# Fitting a nanobody to a helical face of a Nif11 protein

How can a few loops hold a surface that mixes oily patches with positive charge? The site here, on a Nif11 domain-containing protein from Prochlorococcus, is mostly helical and sets aromatic and aliphatic side chains beside lysine and arginine. A binder must cover the nonpolar groups without leaving the charges stranded.

Target sequence (possibly one domain of the protein): MANQLGQFIRKSKSDASLKAQLKSNCADVVAIAKAHGFVITEEDLNDFEESSKAFIDRTIKSIGMGDPEETMKRYQVYNLVLSAWIRQKTKPIQL

Starting nanobody: QVQLQESGGGLEQPGGSLRLSCATSGVDLDDVFIGWYRQAPGKQRELVATFFSGRPIYYADFVEGRFTISRDNAKNTVYLQMNGLRPEDTAVYYCHALEPDWDSLTPYHYWGQGTQVTVSS

Computed backbone of the complex, before any changes:
Amino acid sequence: MANQLGQFIRKSKSDASLKAQLKSNCADVVAIAKAHGFVITEEDLNDFEESSKAFIDRTIKSIGMGDPEETMKRYQVYNLVLSAWIRQKTKPIQL
Amino acid sequence: QVQLQESGGGLEQPGGSLRLSCATSGVDLDDVFIGWYRQAPGKQRELVATFFSGRPIYYADFVEGRFTISRDNAKNTVYLQMNGLRPEDTAVYYCHALEPDWDSLTPYHYWGQGTQVTVSS
């Protein structure tokens, strides 16, 4: 299981089918990862989100310029796994 | 393995231009803060410019619009275009990458070997 999230993220930057799946409003990131041969958990994705936010917050604070929330939003444009996970967690279920 | 290799330094006259390059391997440039520091003799190393997630996010006040950080469309190379060079820009310029450790909150720091920029007085 080690490093599978990193490999999944790397694939998501070059694979058009995977990008399309992750951009869907109804994306299920764990299920999508499994379909592409990666075993990642919701805990892995929560840790990734928390680490990304902490990393950005501390780096912007160290630089002394910039907006951590805006920077995190821009990072989501470049990391579809992260943006899909955040959207999945915050989007109301529609029946 | 992460490797950063700077090039493009040299000797210039005041008002001249140089383009520094940082060739990278072992890192995804979309996931890191990457940029340039400089260190003049007898001074502390100071941040010049930083790039994150597709755009510049910081320029030091002393840059005064003269330097531009950018990334090659082919990826893996970051540039510092230096225009209007002044003698006080004389320093060793270092490429620096700050990569998150997704398993912990402690980021990894990577440094290149540096490239000398000298602007005659």
């Amino acid at each position: 299981m080690a490093n599978q999230l990193g490999q999944f993220i790397r694939k998501s930057k070059s694979d058009a089918s995977l990008k399309a799946q992750l951009k869907s409003n109804c994306a299920d990131v764990v299920a999508i990862a499994k379909a592409h041969g990666f075993v990642i958990t919701e805990e892995d994705l929560n840790d990734f989100e928390e680490s990304s936010k902490a990393f950005i917050d501390r780096t912007i604070k160290s630089i002394g310029m910039g907006d951590p929330e805006e920077t995190m939003k821009r990072y989501q444009v470049y990391n579809l796994v992260l943006s899909a996970w955040i959207r999945q967690k915050t989007k109301p279920i529609q029946l | 393995q992460v490797q950063l290799q700077e090039s493009g330094g040299g000797l210039e006259q005041p008002g001249g231009s140089l383009r520094l390059s940082c060739a990278t391997s072992g890192v995804d440039l979309d996931d890191v803060f990457i940029g340039w520091y400089r260190q003049a003799p007898g001074k502390q190393r100071e941040l010049v410019a930083t790039f994150f997630s597709g755009r510049p996010i910081y320029y030091a006040d002393f840059v005064e619009g003269r330097f531009t950080i950018s990334r090659d469309n082919a990826k893996n190379t970051v540039y510092l275009q230096m225009n209007g060079l002044r003698p006080e820009d004389t320093a060793v310029y270092y490429c620096h990458a700050l990569e998150p450790d997704w398993d912990s909150l402690t980021p990894y720091h990577y440094w290149g070997q540096g490239t000398q920029v000298t602007v005659s007085s």

Nothing is measured in a lab: every structure and outcome is computed. Numbering is sequential along each chain, with no antibody scheme. Each step alters the best design so far and is compared with it, and all substitutions are in the binder.

## 1. Leu98 in CDR3

Leu98 rests against the target's Phe55 and Thr59. How does p.Leu98Gly affect predicted binding?

It impairs it, and the starting design stays. The variant has no reliable pose, so its contacts are unknown. Glycine removes the side chain altogether and frees the backbone, which may loosen CDR3.

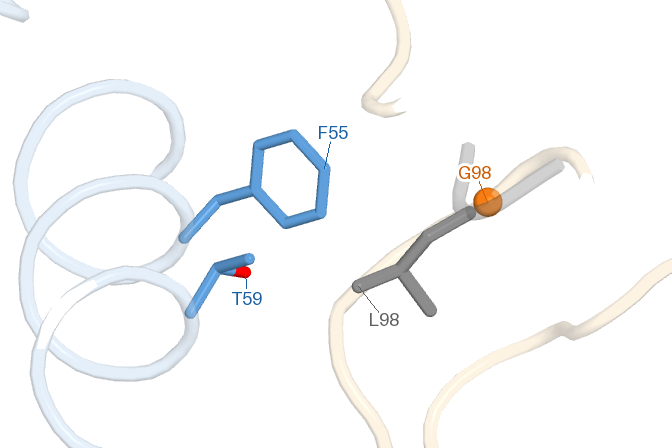
p.Leu98Gly overlaid on the earlier pose near target Phe55 and Thr59, with the old side chain gray, the new one orange and target residues blue. In every panel, a dashed line is a polar contact in that particular model; the text follows the consensus of the predictions, so the two can differ.

## 2. Phe33 in CDR1

Phe33 also lies against target Phe55 and Thr59. Would p.Phe33Asn hurt the binder's grip?

Yes, it is predicted to weaken binding, and is dropped. No dependable placement emerges. A small polar amide is probably a poor replacement for a broad ring on this largely nonpolar patch.

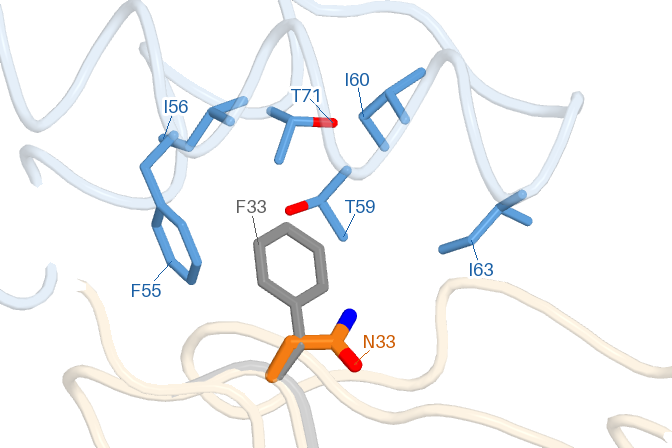
p.Phe33Asn overlaid on the earlier pose, with target Phe55, Ile56 and Thr59.

## 3. Asp31 and Pro100

Asp31 forms a salt bridge with target Lys13 and both hydrogen-bonds to and leans on target Tyr75. In CDR3, Pro100 touches target Phe55. Do p.Asp31Asn and p.Pro100Asn together strengthen or weaken the complex?

They are predicted to strengthen it, and both are carried forward. Asn31 retains only the packing on Tyr75. Asn100 stays on Phe55 and adds a hydrogen bond to target Ser51, which proline's side chain cannot make. The binder's Phe33 now reaches target Thr71, and its Trp102 meets target Ile9 and Lys13. The new bond and repacking may outweigh the lost bridge, though neither substitution is tested alone.

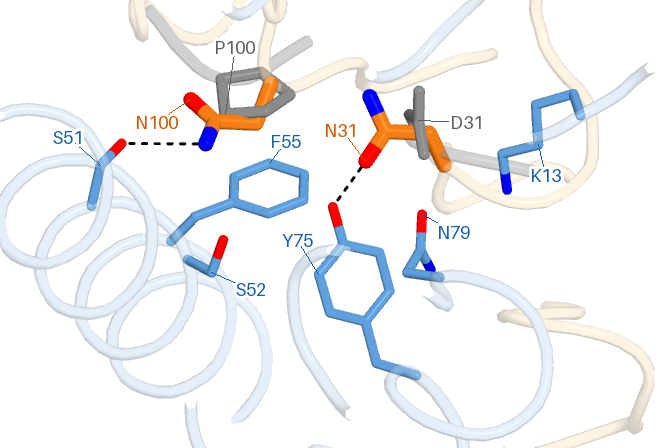
p.Asp31Asn and p.Pro100Asn with target Lys13, Ser51, Phe55 and Tyr75.

## 4. Leu98 revisited

Leu98 still contacts target Phe55 and Thr59. What is the predicted effect of p.Leu98Pro?

Binding is greatly impaired, so leucine stays. The pose is too uncertain to read. Proline restricts the backbone and lacks an amide hydrogen, so it may distort the base of CDR3.

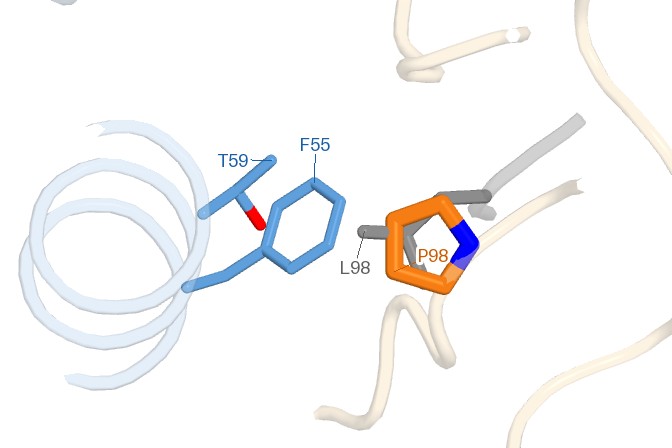
p.Leu98Pro with target Phe55 and Thr59.

## 5. Asn31 and Phe33

Asn31 leans on target Tyr75, while Phe33 covers target Phe55, Ile56, Thr59 and Thr71. Would p.Asn31Asp with p.Phe33Ile hurt the grip?

Yes, predicted binding falls sharply, and the pair is discarded. No trustworthy pose results. Aspartate has already fitted at 31, so suspicion falls on isoleucine, which is hydrophobic but lacks the ring's reach and flat face.

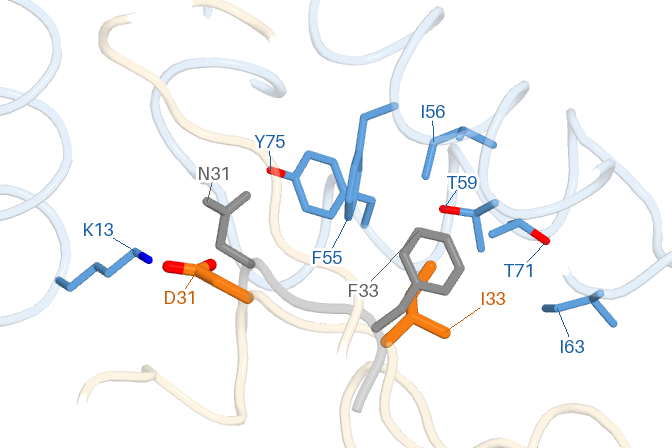
p.Phe33Ile and p.Asn31Asp with target Lys13, Phe55, Thr59 and Tyr75.

## 6. Ser53 and Asn100

Ser53 in CDR2 sits against target Arg74 and hydrogen-bonds to its backbone. Asn100 bonds to target Ser51 and touches Phe55. Do p.Ser53Thr and p.Asn100Thr strengthen or weaken the complex?

They weaken it greatly in the prediction, and neither is kept. The binder finds no settled position. Threonine can hydrogen-bond, but its branch next to the backbone could spoil the geometry at either site.

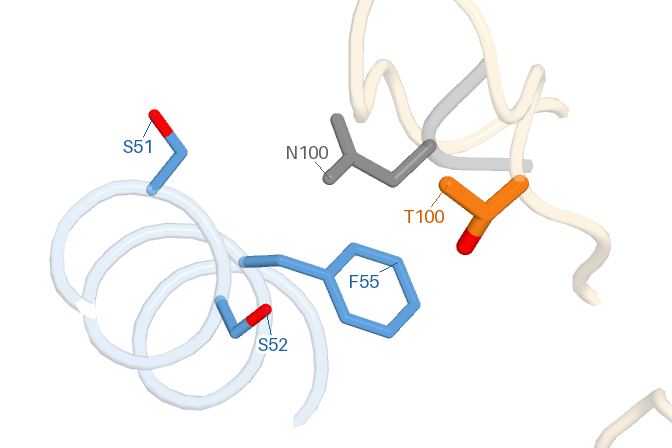
p.Asn100Thr with target Ser51, Ser52 and Phe55.

## 7. Gly54 and Trp102

Gly54 in CDR2 has no consistent contact. Trp102 in CDR3 lies along target Ile9, Arg10 and Lys13, and its backbone bonds to target Asn3. Characterise the predicted outcome of p.Gly54Leu with p.Trp102Glu.

Binding is severely impaired, and both are dropped. There is no credible pose. Glutamate might seem suited to the basic neighbours, but it gives up the indole that covers their hydrocarbon stems. Leucine could also strain a turn that relies on glycine.

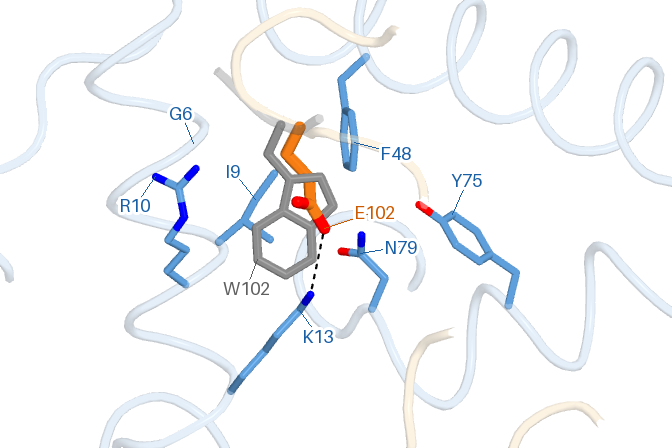
p.Trp102Glu with target Ile9, Arg10 and Lys13.

## 8. Leu105 in CDR3

Leu105 nestles against target Asp47, Phe48 and Ser51, with a backbone hydrogen bond to Ser51. Would p.Leu105His hurt the grip?

Yes, binding is predicted to weaken, so leucine remains. His105 only packs against Ser51. The binder's Trp102 also loses target Lys13, and its Asp103 loses a salt bridge to target Arg10. Leucine's nonpolar fit seems to position this whole stretch of loop.

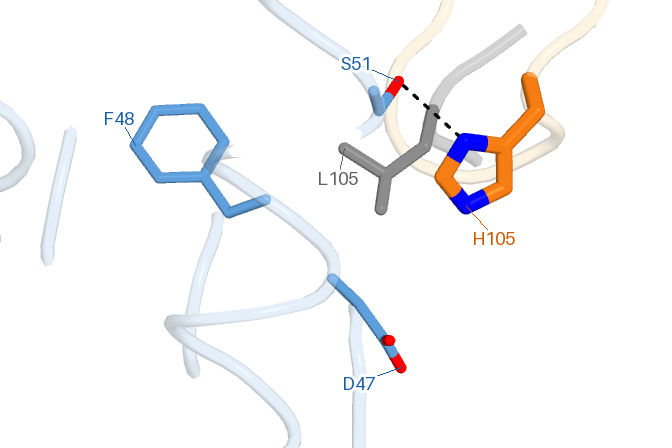
p.Leu105His with target Asp47, Phe48 and Ser51.

## 9. Asn31, Leu98 and Glu99

Asn31 touches target Tyr75, Leu98 contacts target Phe55 and Thr59, and Glu99 only grazes Phe55. Do p.Asn31Asp, p.Leu98Ser and p.Glu99Leu strengthen or weaken the complex?

They are predicted to strengthen it, and all three are carried forward. Asp31 restores the salt bridge to target Lys13. Ser98 barely reaches Phe55 and Thr59, and Leu99 merely brushes Phe55. The bridge is a plausible contributor, but the credit cannot be divided. Position 98 evidently can do without leucine here, suggesting that glycine and proline fare poorly through their backbone effects.

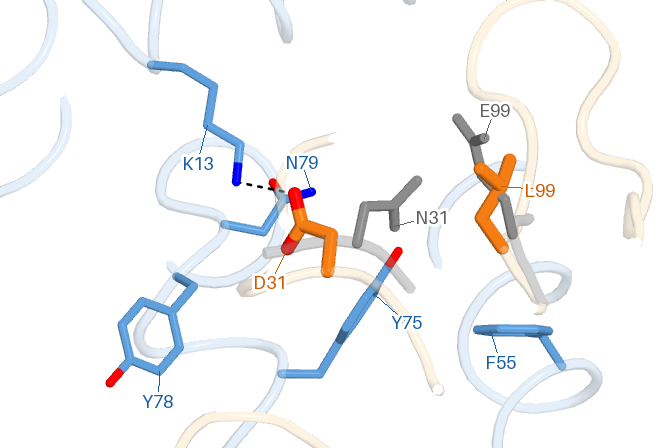
p.Asn31Asp and p.Glu99Leu with target Lys13, Phe55 and Tyr75.

## 10. Asp31 in CDR1

Asp31 pairs with target Lys13. What does p.Asp31Pro do to predicted binding?

It impairs it severely, and aspartate stays. The pose becomes unreliable. Since neutral asparagine is tolerated in step 3, lost charge is unlikely to be the whole reason; proline probably also bends CDR1 out of shape.

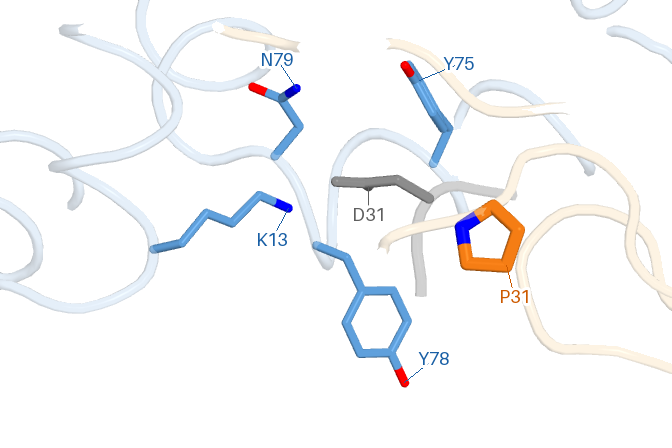
p.Asp31Pro overlaid on the earlier pose, with target Lys13 and Tyr75.

## 11. Ser53 in CDR2

Ser53 fits against target Arg74 and Tyr78, with hydrogen bonds to Arg74 that involve both backbones. Would p.Ser53Lys hurt the grip?

Yes, predicted binding drops steeply, and serine is retained. No convincing pose is found. Lysine likely crowds a snug site while bringing positive charge up to an arginine.

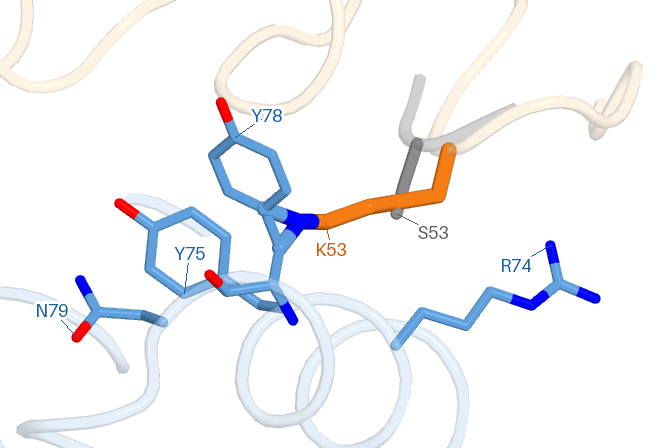
p.Ser53Lys with target Arg74, Tyr75 and Tyr78.

## 12. Asp31, Phe33 and Ser98

Asp31 bridges to target Lys13, Phe33 covers target Phe55, Ile56, Thr59 and Thr71, and Ser98 skims Phe55 and Thr59. Do p.Asp31Ser, p.Phe33Tyr and p.Ser98Thr strengthen or weaken the complex?

They are predicted to weaken it greatly, and none is kept. Without a dependable pose, the cause is open. Serine cannot form the salt bridge, and tyrosine may push a hydroxyl into closely packed surroundings.

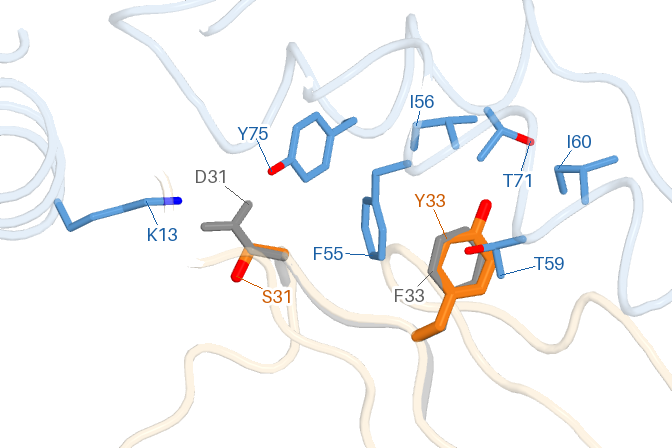
p.Phe33Tyr and p.Asp31Ser overlaid on the earlier pose, with target Lys13, Phe55, Ile56 and Thr59.

## 13. Phe52, Tyr58 and Ser98

In CDR2, Phe52 packs against target Ile56, Thr71 and Tyr75, and Tyr58 against target Ile63 and Met65. Ser98 is at the fringe of target Phe55 and Thr59. Characterise the predicted outcome of p.Phe52Tyr, p.Tyr58Met and p.Ser98Gly.

Binding is greatly impaired, and the set is dropped. Its placement is uncertain. Glycine at 98 is already unfavorable in step 1, and burying a hydroxyl at 52 or losing the ring at 58 may add to the cost.

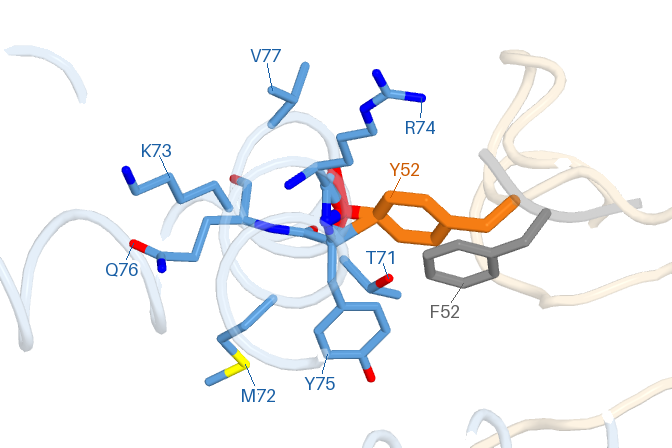
p.Phe52Tyr with target Thr71, Arg74 and Tyr75.

## 14. Asp28 in CDR1

Asp28 makes a salt bridge with target Lys13. Would p.Asp28Glu hurt the grip?

No, it is predicted to improve it, and Glu28 is carried forward. The longer side chain packs against Lys13 but no longer forms the bridge, while the binder's Asp31 still does. The extra methylene may ease the fit of two acids around one lysine, but the contacts do not clearly explain the gain.

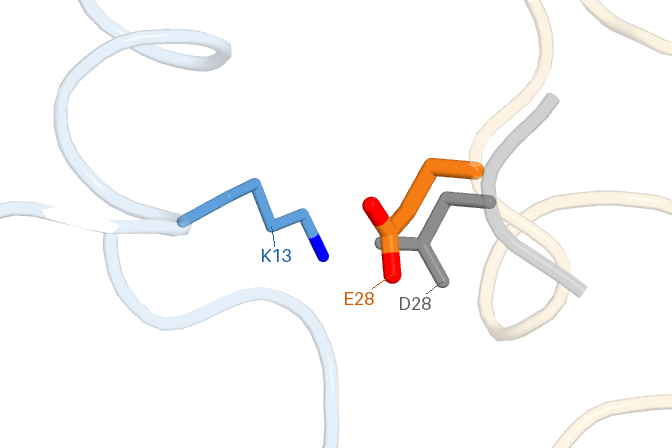
p.Asp28Glu with target Lys13.

## 15. Asp30, Gly54 and Asp103

Asp30 rests on target Tyr78, which Gly54 hardly reaches, and Asp103 forms a salt bridge with target Arg10. Do p.Asp30Ser, p.Gly54Ser and p.Asp103Pro strengthen or weaken the complex?

They weaken the modelled complex greatly and are discarded. Both serines touch Tyr78, but Pro103 has no steady contact. The binder's Trp102 leaves target Arg10 and Lys13 for Leu5 and Phe48, and its Leu105 loses target Asp47. The missing bridge and rearranged CDR3 are the likeliest causes.

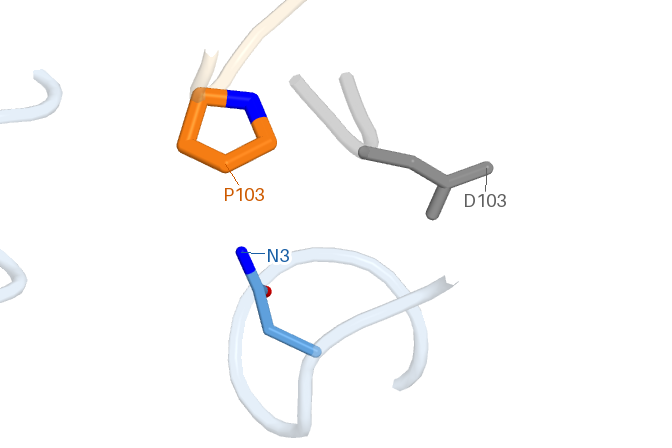
p.Asp103Pro near target Asn3, with the old binder overlaid on the new pose.

## 16. Tyr58, Ser98 and Leu99

Tyr58 lies on target Ile63 and Met65. Ser98 grazes target Phe55 and Thr59, and Leu99 grazes Phe55. How do p.Tyr58Phe, p.Ser98Phe and p.Leu99Met affect predicted binding?

They impair it greatly, and none survives. Phe58 keeps the same partners, Phe98 packs against Phe55, and Met99 remains marginal. The binder's Trp102 trades target Arg10 for Phe48, its Asn100 loses the bond to target Ser51, and its Thr50 leaves target Ile63. Bulk at 98 may displace better contacts than it makes.

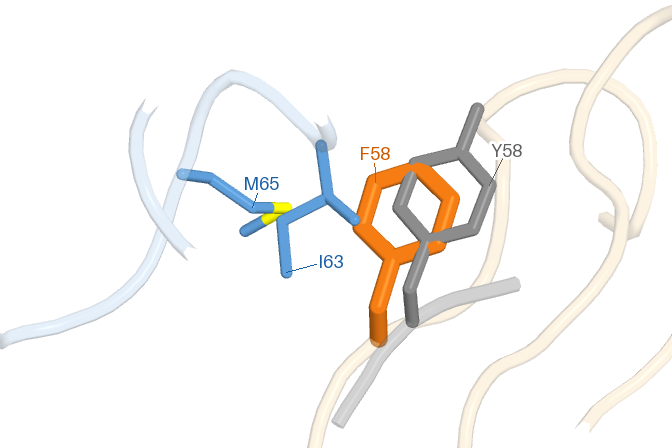
p.Tyr58Phe with target Ile63 and Met65.

## 17. Asp31 and Arg55

Asp31 bridges to target Lys13 and both bonds to and touches target Tyr75. Arg55 in CDR2 lies against target Arg74 despite their like charges. Would p.Asp31Glu with p.Arg55Tyr hurt the grip?

Yes, predicted binding is much weaker, and both are dropped. Tyr55 contacts Arg74 without the repulsion, and Glu31 keeps the bridge but loses Tyr75. Aspartate's shorter reach may suit both partners. Arginines can also stack, so their pairing may be less costly than it looks.

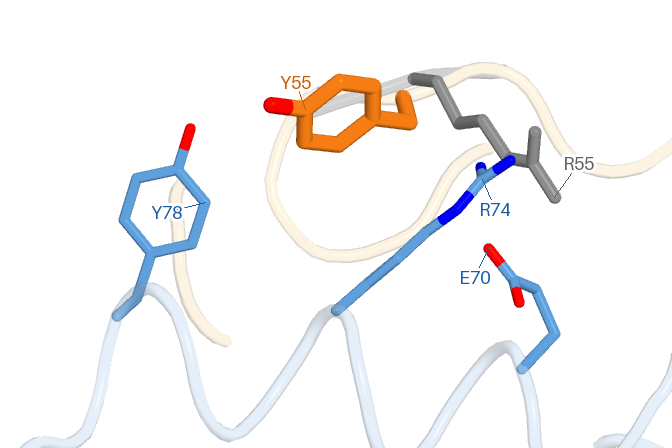
p.Arg55Tyr with target Glu70, Arg74 and Tyr78.

## 18. Arg55 and Ile57

Arg55 adjoins target Arg74, and Ile57 lightly brushes target Ile60, Ile63 and Met65. Do p.Arg55Tyr and p.Ile57Trp strengthen or weaken the complex?

They are predicted to weaken it greatly, and neither is kept. Trp57 reaches target Ile60, Gly66 and Thr71, but Tyr55 now scarcely meets Arg74. The binder's Ser53 stops packing against Arg74, and its Thr50 loses target Ile63. The indole may lever CDR2 away, although Tyr55, common to this step and the previous one, could be responsible.

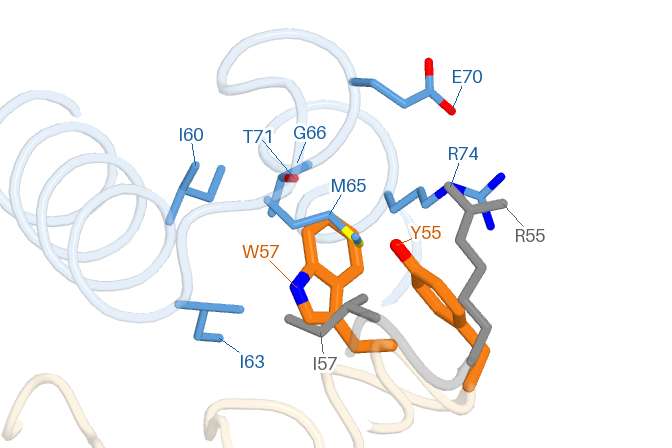
p.Ile57Trp and p.Arg55Tyr with target Ile60, Gly66, Thr71 and Arg74.

## 19. Glu28, Ser53 and Leu99

Glu28 touches target Lys13, Ser53 sits against target Arg74 and Tyr78, and Leu99 skims target Phe55. Characterise the predicted outcome of p.Glu28Ile, p.Ser53Gly and p.Leu99Arg.

Binding is greatly impaired, and the set is dropped. The pose shifts: Ile28 still meets Lys13 and Arg99 stays peripheral, while Gly53 nearly loses Arg74 and Tyr78. Removing serine's close fit may matter, as may making the binder more positive near a basic surface.

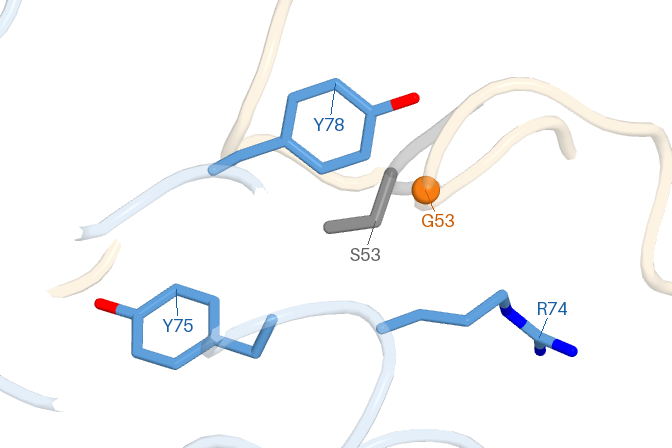
p.Ser53Gly with target Arg74, Tyr75 and Tyr78.

## What the target wants

The best design overall comes from step 14. It differs from the start by p.Asp28Glu, p.Leu98Ser, p.Glu99Leu and p.Pro100Asn, and is predicted to bind far better, with a confidently modelled interface.

Final nanobody: QVQLQESGGGLEQPGGSLRLSCATSGVELDDVFIGWYRQAPGKQRELVATFFSGRPIYYADFVEGRFTISRDNAKNTVYLQMNGLRPEDTAVYYCHASLNDWDSLTPYHYWGQGTQVTVSS

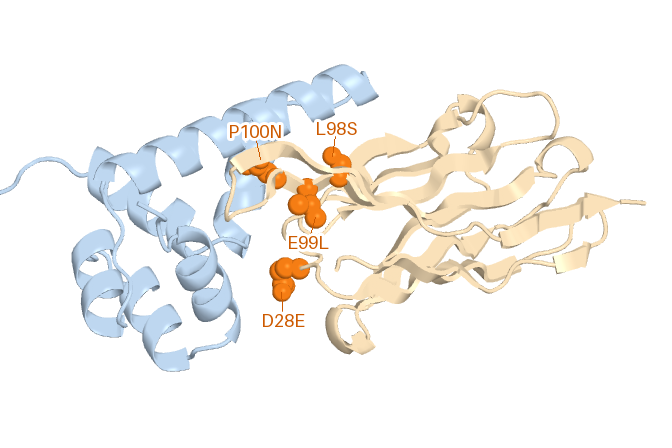
The final complex, with the target pale blue, the binder pale orange and side chains that differ from the start as orange spheres.

The predictions favor aromatic cover for the target's nonpolar face: binder Phe33 over Phe55, Ile56, Thr59 and Ile60, binder Phe52 against Ile56, Thr71 and Tyr75, and binder Tyr58 on Ile63 and Met65. In CDR3, they favor Trp102 along target Ile9, Arg10 and Lys13, and Leu105 against target Asp47, Phe48 and Ser51. Of these binder positions, only 33 and 105 are tested alone.

Around that core, they favor acids near the target's basic residues, with Asp31 and Glu28 at Lys13 and Asp103 at Arg10. They also favor compact polar side chains, with Ser53 at target Arg74 and Asn100 at target Ser51.

They argue against glycine or proline at binder position 98, proline at 31, lysine at 53, and polar replacements at 33 or 105. Less certainly, they discourage added bulk at 57 or 98, where new contacts arrive alongside the loss of existing ones.